# Fitting an antibody to a Streptomyces acyl carrier protein

The binder covered a largely helical face of a Streptomyces acyl carrier protein, where exposed isoleucines and valines lay among acidic side chains. It was an antibody Fv, with residues numbered sequentially along each chain. All structures and binding outcomes here were computed, and none was measured.

Target: MSARATQSLIDVYREITHLAADADVDLDAPLSDTLHWDSVSQIELIVNAEELYGVRLGEADIRDCRTLGDFIASVERRADAG

Starting design: VH: QVQLVQSGAEVKKPGSSVKVSCKASGGSFYNDILSWVRQAPGQGLEWMGWIIQYYRATNYAQKFQGRVIITADESSNTAYMELNSLKSEDTAVYYCAKLVGLPRVGVRTDGPGDRDIWGQGTMVTVSS VL: DIVLTQTPLSLPVSLGDQASISCRSSQSLLRALGKTYLHWYLQKPGQSPKLLIYKVSNRYSGVPDRFSGSGSGTDFTLKISRVEAEDLGVYFCSQSRSFSTVTFGAGTKLELK

Modelled complex:
Amino acid sequence: MSARATQSLIDVYREITHLAADADVDLDAPLSDTLHWDSVSQIELIVNAEELYGVRLGEADIRDCRTLGDFIASVERRADAG
Amino acid sequence: QVQLVQSGAEVKKPGSSVKVSCKASGGSFYNDILSWVRQAPGQGLEWMGWIIQYYRATNYAQKFQGRVIITADESSNTAYMELNSLKSEDTAVYYCAKLVGLPRVGVRTDGPGDRDIWGQGTMVTVSS
Amino acid sequence: DIVLTQTPLSLPVSLGDQASISCRSSQSLLRALGKTYLHWYLQKPGQSPKLLIYKVSNRYSGVPDRFSGSGSGTDFTLKISRVEAEDLGVYFCSQSRSFSTVTFGAGTKLELK
């Protein structure tokens, strides 16, 4: 679940931030520096993460993350807790 | 089964505003992306925006930004679309809809449970 | 914005004919999760649009199997194997590739010759 879901979420991130399908994604780069990173794109990422990991999330679950890596780790922890 | 029931037809003068209601019965739209779509007579369909109550979020098509306000009242299970500064070109049928391809939020939904549900439409006529 | 171009805009038929309607998108409708967000609606006079086909080829509940959808990327087709009187009306394609916008084709009127 985690490895494939994580790769799929990174692919979604590329798409919603208008990156090339094969662009390197730095999981440690600050989200605040990300182009096209607005409230709508954040909700879109959250919704896809909910679908991929089978969890419930709110806007706060991404607002409190500095990086995409932080978000992924948070979502994985929630999915493992059940 | 969830149904979306809209308020009745309205006739308005240019420069005024209209507020169309959309009440869900047989269920809640709290976890849904609820859209507003309009159709001028003899014309195609035009998406205006959506509301997501779960995230307390709205999004508007650029054409309507600044003139449209989409709100919802959870206690009455009713959404509203207000369009300001009406012009004759705003004469249209206005629909609220849960559109397929836009998921439910805050819950997991799989398979054929995703629904495409449209209100009956509200005719708004703007004439001088 | 993603533009959907339908052809033809008017399709006169006799009952029992096969009908075919095209929708072309200005951009790929394939999302990162491998799904393609192109849908087909039928609208009859005085009614709201009714979903027929979602995500290219999936028939919505209650839709007869004479309706089929196909295509990929930017080119999509709706086919009706044997047109019945209840199939007359205006057909729209729509896309929901991104929740930030939804767009619709201009429509194809299926009408009797």

Binder residues are marked heavy or light, and unmarked residues belong to the target. Each mutant was made from and compared with the incumbent, the best design up to that point.

## 1. Light 31 and 100

Light arginine 31 went to serine and light serine 100 to isoleucine. The arginine had formed salt bridges with the target's Glu15 and Glu44, while the serine had grazed Val40.

Think of this pair as neutral for predicted binding; the starting design remained the incumbent. Light Ser31 lost the bridges, while light Ile100 rested against Val40 and Glu44. Either the new packing compensated, or the bridges were worth little.

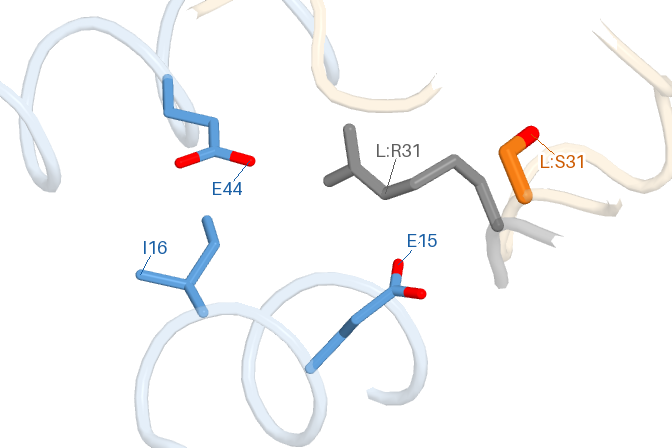
Light arginine 31 to serine near Glu15 and Glu44, with the old side chain gray, the new one orange and target residues blue. Dashes in these pictures mark polar contacts in a single prediction; the description keeps to bonds found in a majority of the models.

## 2. Heavy 103 and light 97

Heavy proline 103, which had brushed Val47, went to tryptophan. Light arginine 97, salt-bridged to Glu15, went to asparagine.

The predicted binding verdict was unfavorable, and the incumbent stayed. The tryptophan found no stable partner, the bridge vanished, and heavy Val105 left Val47. Proline restricts the backbone, so replacing it may have unsettled the loop.

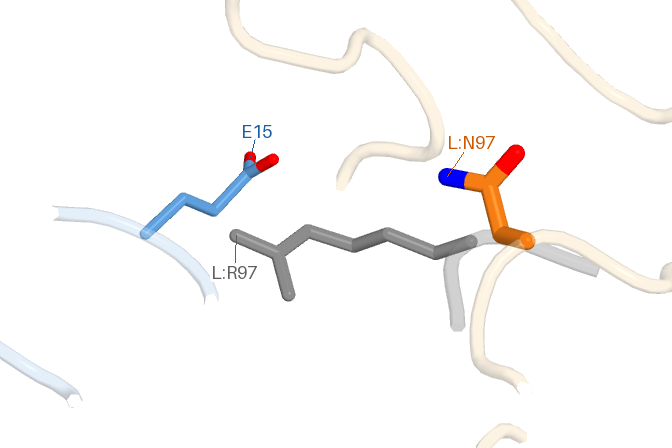
Light arginine 97 to asparagine beside Glu15.

## 3. Light 30 and 98

Light leucine 30 went to glycine and light serine 98 to tyrosine. They had only skimmed Glu15 and Glu44, respectively.

Judged against the incumbent, the mutant's modelled hold was looser, and it was dropped. Both positions remained peripheral, but light Ala32 stopped packing against Glu15, perhaps because glycine loosened its loop.

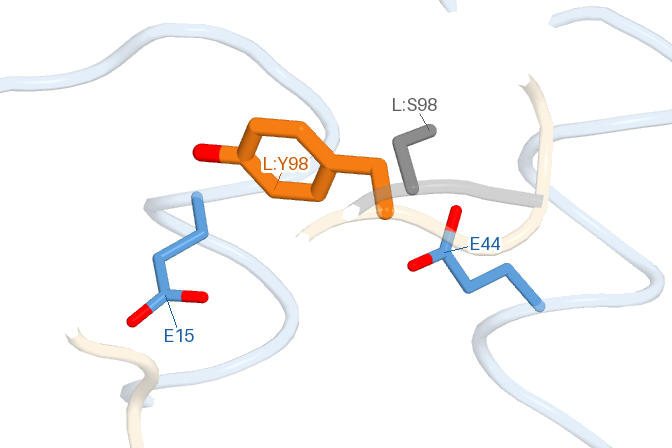
Light serine 98 to tyrosine near Glu15 and Glu44.

## 4. Heavy 52 and light 99

Heavy isoleucine 52, just reaching Ile43, went to valine. Light phenylalanine 99, lying against Glu44 and Val47, went to glutamine.

With these substitutions, the complex was expected to form far less readily, and neither was kept. The valine retained its faint contact, but glutamine made no lasting one. Losing the ring's nonpolar cover over Val47 seemed the likelier cause.

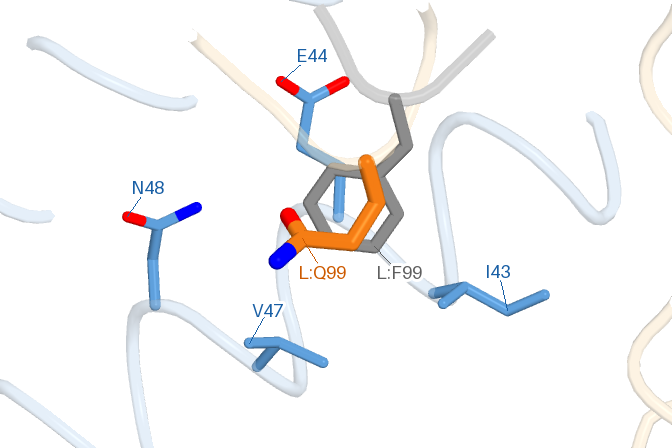
Light phenylalanine 99 to glutamine near Ile43, Glu44 and Val47.

## 5. Light 31 and 99

Light arginine 31, the partner of Glu15 and Glu44, went to asparagine. Light phenylalanine 99, on Glu44 and Val47, went to histidine.

So, mutant versus incumbent: the mutant was predicted to bind much more weakly and was discarded. The salt bridges disappeared, and histidine kept only the Val47 packing. A smaller, more polar ring may have suited this site poorly.

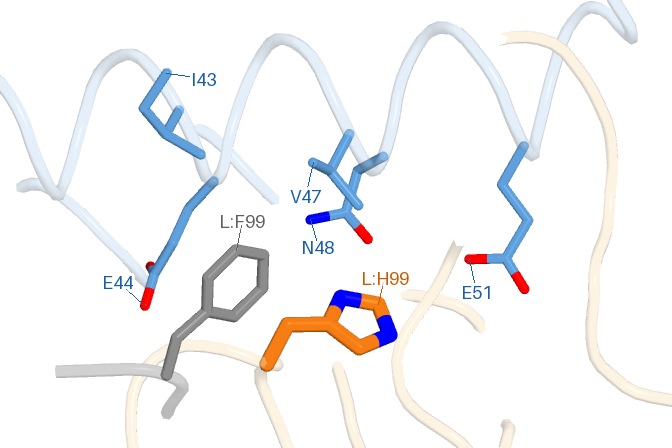
Light phenylalanine 99 to histidine near Glu44, Val47 and Glu51.

## 6. Heavy 103 and 108, light 33 and 99

Heavy proline 103 went to alanine, heavy arginine 108 to valine, light leucine 33 to serine and light phenylalanine 99 to asparagine. In order, they had touched Val47 faintly, Gly54, Ser8 with Val12, and Glu44 with Val47.

The model said this set weakened the interface, so the incumbent stood. The binder shifted, light Ser33 and light Asn99 hydrogen-bonded to Glu51 and Glu44 respectively, and heavy Tyr54 lost Leu57. The new polar bonds apparently did not repay the lost contacts.

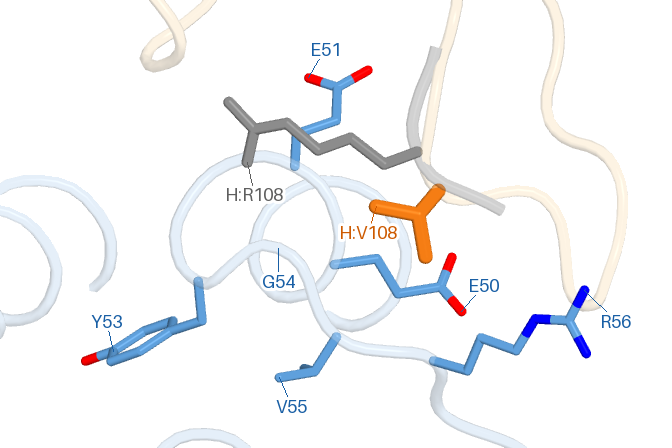
Heavy arginine 108 to valine near Gly54, Val55 and Arg56.

## 7. Heavy 103 and light 33

Heavy proline 103, at the edge of Val47, went to tyrosine. Light leucine 33, resting on Ser8 and Val12, went to tryptophan.

This pair amounted to a downgrade in predicted binding and was set aside. The tryptophan reached Val12, Glu15 and Asn48, while the tyrosine found no foothold. The binder moved, parting heavy Val105 from Val47 and breaking the backbone hydrogen bond from heavy Gly106 to Glu50. Either bulky ring could have displaced it.

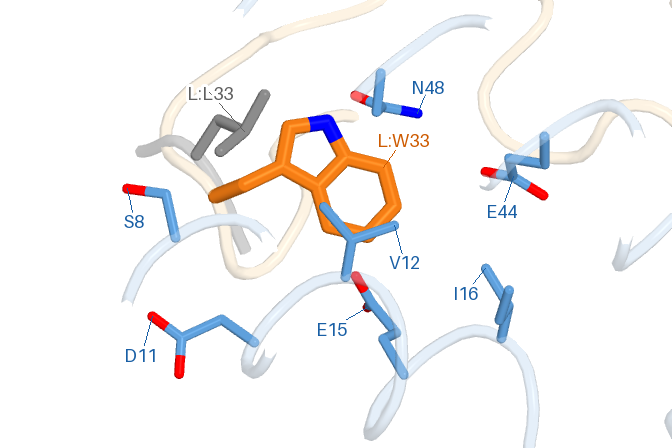
Light leucine 33 to tryptophan near Ser8, Val12, Glu15 and Asn48.

## 8. Heavy 108 and light 30

Heavy arginine 108, lying on Gly54, went to leucine. Light leucine 30, grazing Glu15, went to phenylalanine.

Here the computed binding verdict was neutral, and the incumbent remained. Heavy Leu108 settled on Val55 and Arg56, while light Phe30 stayed marginal, suggesting an even trade of packing.

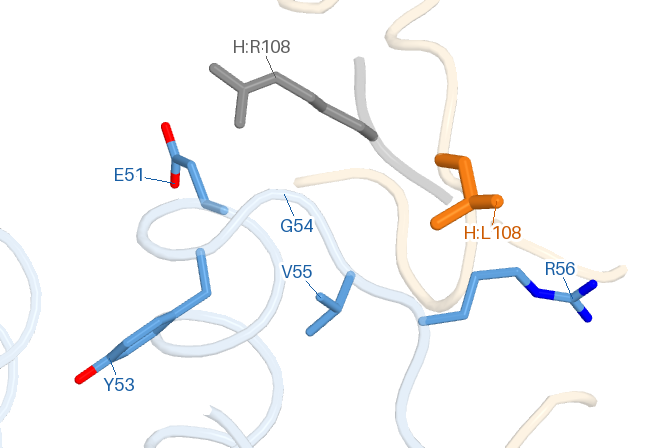
Heavy arginine 108 to leucine near Gly54, Val55 and Arg56.

## 9. Heavy 108 and light 31

Heavy arginine 108, against Gly54, went to lysine. Light arginine 31, bridging Glu15 and Glu44, went to aspartate.

Against the incumbent, the predicted hold was neither firmer nor looser, and nothing was carried forward. Lysine kept the Gly54 contact, while aspartate lost the bridges. Tolerance of a charge reversal suggested that they contributed little, as often happens when water competes for surface charges.

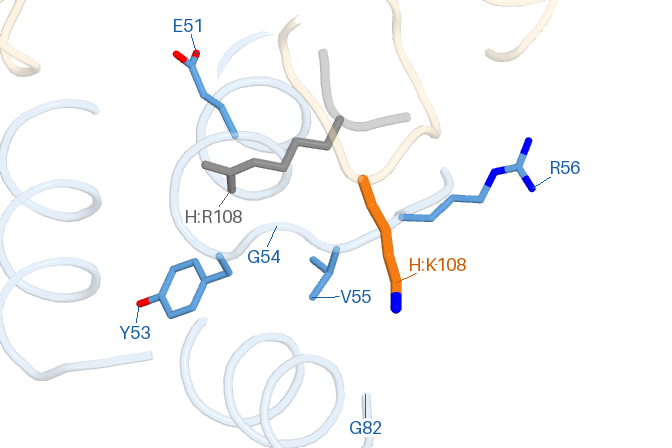
Heavy arginine 108 to lysine near Glu51, Gly54 and Arg56.

## 10. Light 31 and 100

Light arginine 31, paired with Glu15 and Glu44, went to lysine. Light serine 100, brushing Val40, went to arginine.

With these substitutions, the complex was predicted to form more readily, and the mutant became the incumbent. Lysine preserved the bridges. Light Arg100 added a salt bridge to Asp38, packing on Val40 and a hydrogen bond to Ser41. It probably supplied the gain, since arginine combines a hydrocarbon stem with a charged, hydrogen-bonding tip.

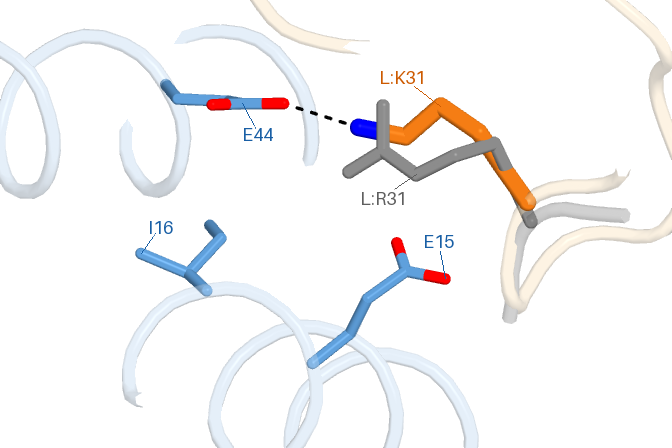
Light arginine 31 to lysine near Glu15 and Glu44.

## 11. Heavy 55 and light 99

Heavy tyrosine 55 went to phenylalanine and light phenylalanine 99 to leucine. In the new incumbent, the former had covered Ile43, Ile46, Gly58 and Glu59, and the latter Ile43, Glu44 and Val47.

So, mutant versus incumbent: the mutant bound tighter in the model, and both substitutions were kept. Heavy Phe55 retained its packing, while light Leu99 lay on Ile43 and Glu44 and hydrogen-bonded to Glu44 through its backbone. The tyrosine's original hydrogen bond to Glu50 had already lapsed, so shedding the hydroxyl may have helped, as may a closer fit by leucine.

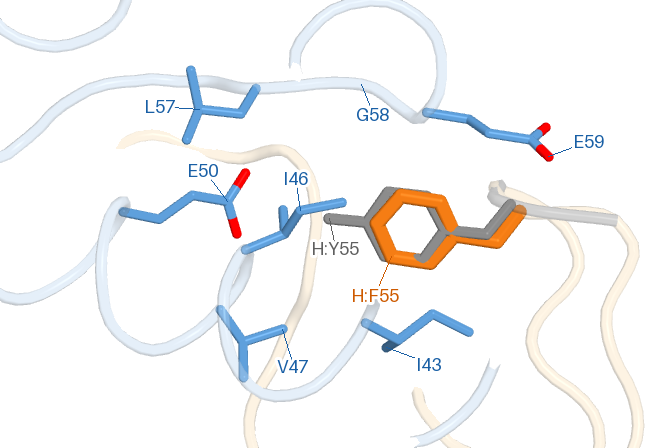
Heavy tyrosine 55 to phenylalanine near Ile43, Ile46, Glu50 and Glu59.

## 12. Heavy 104 and light 30

Heavy arginine 104 went to phenylalanine and light leucine 30 to isoleucine. They had scarcely reached Glu50 and Glu15, respectively.

The model said the pair greatly weakened the interface, and it was rejected. Neither new residue gained contacts, while heavy Val105 left Val47, and heavy Gly106 and heavy Arg108 lost hydrogen bonds to Arg56 and Gly54. Direct contacts did not explain so large a drop; the heavy loop may have changed shape.

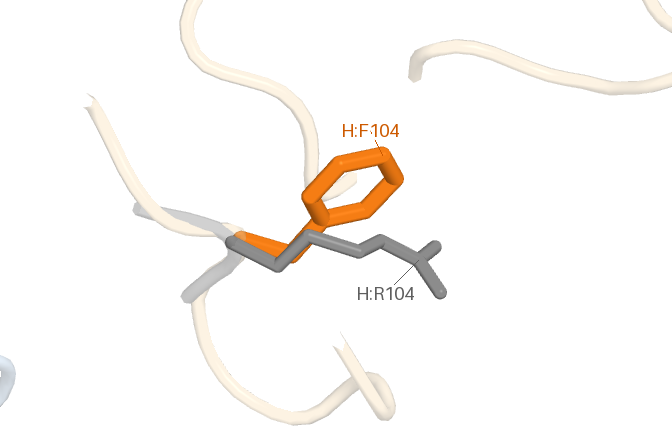
Heavy arginine 104 to phenylalanine, with the old binder overlaid on the new pose and no target residue near enough to draw.

## 13. Heavy 55 and 106, light 99 and 100

Heavy phenylalanine 55 went to valine, heavy glycine 106 to asparagine, light leucine 99 to threonine and light arginine 100 to leucine. The ring had spanned Ile43, Ile46, Gly58 and Glu59, and the glycine backbone had bonded to Glu50 and Arg56. The leucine had held Ile43 and Glu44, and the arginine Asp38, Val40 and Ser41.

Think of this set as a large downgrade to predicted binding; it was not kept. Heavy Val55 reached only Ile43, light Thr99 nearly disengaged, and light Leu100 packed without polar bonds. Several anchors were disturbed together, so none could be blamed alone.

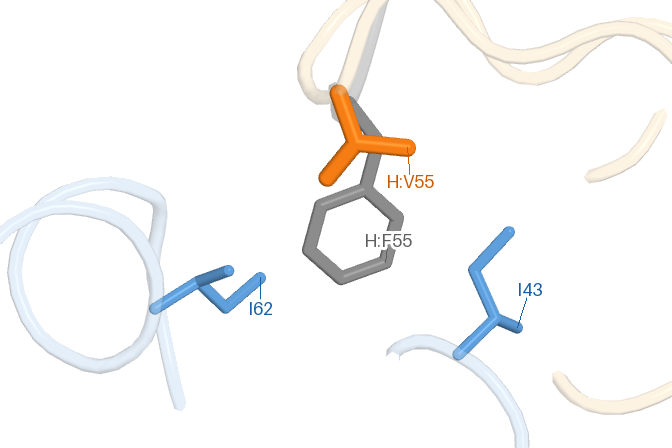
Heavy phenylalanine 55 to valine near Ile43 and Ile62, with the old binder overlaid on the new pose.

## 14. Heavy 54 and 55

Heavy tyrosine 54, which had lain on Leu57 and Gly58 and hydrogen-bonded to the Leu57 backbone, went to glutamate. Heavy phenylalanine 55, over Ile43, Ile46, Gly58 and Glu59, went to tryptophan.

The modelled binding verdict was unfavorable, leaving the incumbent in place. Tryptophan extended to Gln42 and Ile62, but glutamate only skirted Gly58 and Glu59. Losing the tyrosine and placing an acid near Glu59 plausibly outweighed any added packing.

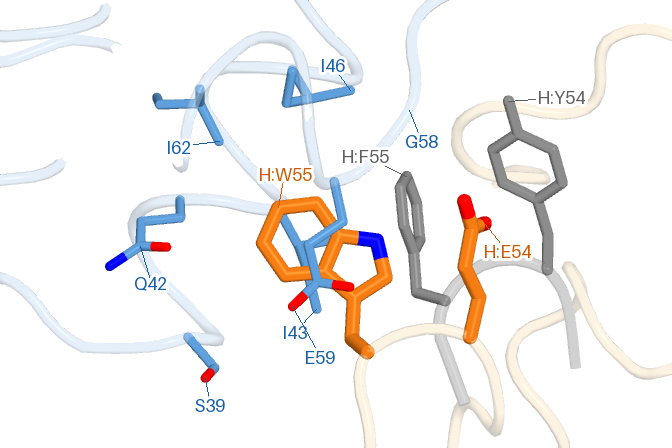
Heavy phenylalanine 55 to tryptophan and heavy tyrosine 54 to glutamate near Ile43, Ile46, Gly58 and Glu59.

## 15. Heavy 33, 56 and 105, light 97

Heavy isoleucine 33 went to phenylalanine and heavy arginine 56 to glycine; neither had made lasting contact. Heavy valine 105, on Val47, went to proline, and light arginine 97, bridged to Glu15, went to glycine.

Judged against the incumbent, the predicted hold was firmer, and all four were adopted. Heavy Phe33 met Ile43 and heavy Phe55 gained Val47, while the proline and glycines touched little or nothing. Fuller nonpolar coverage may have outweighed losing the bridges from light Arg97 to Glu15 and light Lys31 to Glu44.

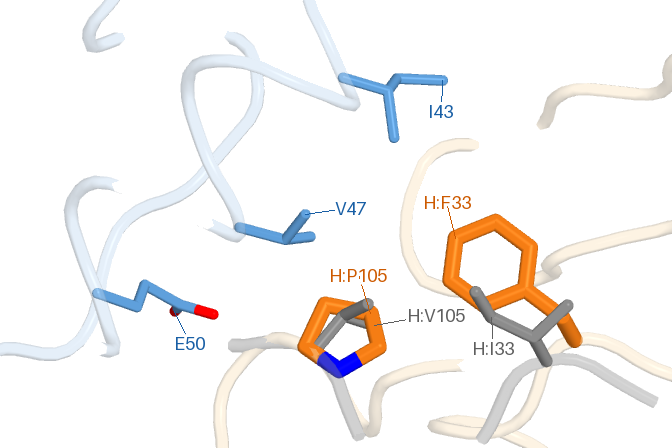
Heavy valine 105 to proline and heavy isoleucine 33 to phenylalanine near Ile43, Val47 and Glu50.

## What this target wants from a binder

The best design combined the substitutions of mutants 10, 11 and 15, and was predicted to bind far better than the start, with a confidently modelled interface.

Final design: VH: QVQLVQSGAEVKKPGSSVKVSCKASGGSFYNDFLSWVRQAPGQGLEWMGWIIQYFGATNYAQKFQGRVIITADESSNTAYMELNSLKSEDTAVYYCAKLVGLPRPGVRTDGPGDRDIWGQGTMVTVSS VL: DIVLTQTPLSLPVSLGDQASISCRSSQSLLKALGKTYLHWYLQKPGQSPKLLIYKVSNRYSGVPDRFSGSGSGTDFTLKISRVEAEDLGVYFCSQSGSLRTVTFGAGTKLELK

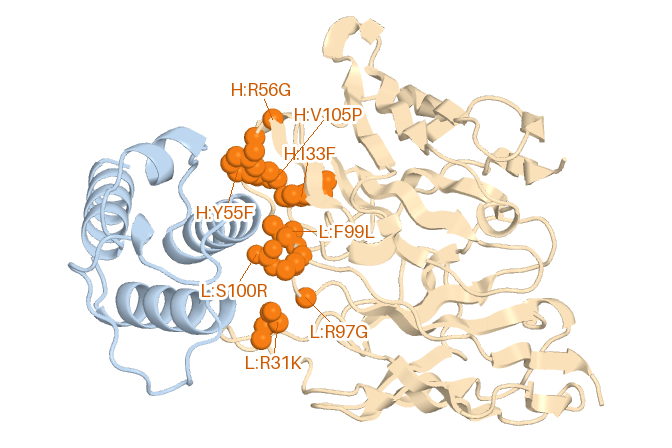
The whole final complex, with the target pale blue, the binder pale orange and side chains that differ from the start as orange spheres.

The predictions favored nonpolar cover over Ile43, Ile46 and Val47, from phenylalanines at heavy 33 and 55 and leucine at light 99. Around that core, they favored light Arg100 reaching Asp38 and Ser41, heavy Tyr54 on Leu57, the heavy Gly106 backbone on Glu50, and light Leu33 on Ser8 and Val12. Light Lys35 paired with Glu51 but was never varied. Despite the acidic surface, positive charge appeared dispensable at light 31, light 97 and heavy 108.

They disfavored mutants with a polar residue at light 99, an acid at heavy 54, a small side chain at heavy 55, or replacements for light Leu33, heavy Pro103 or heavy Arg104. Because substitutions always came in groups, each of these preferences remained an inference.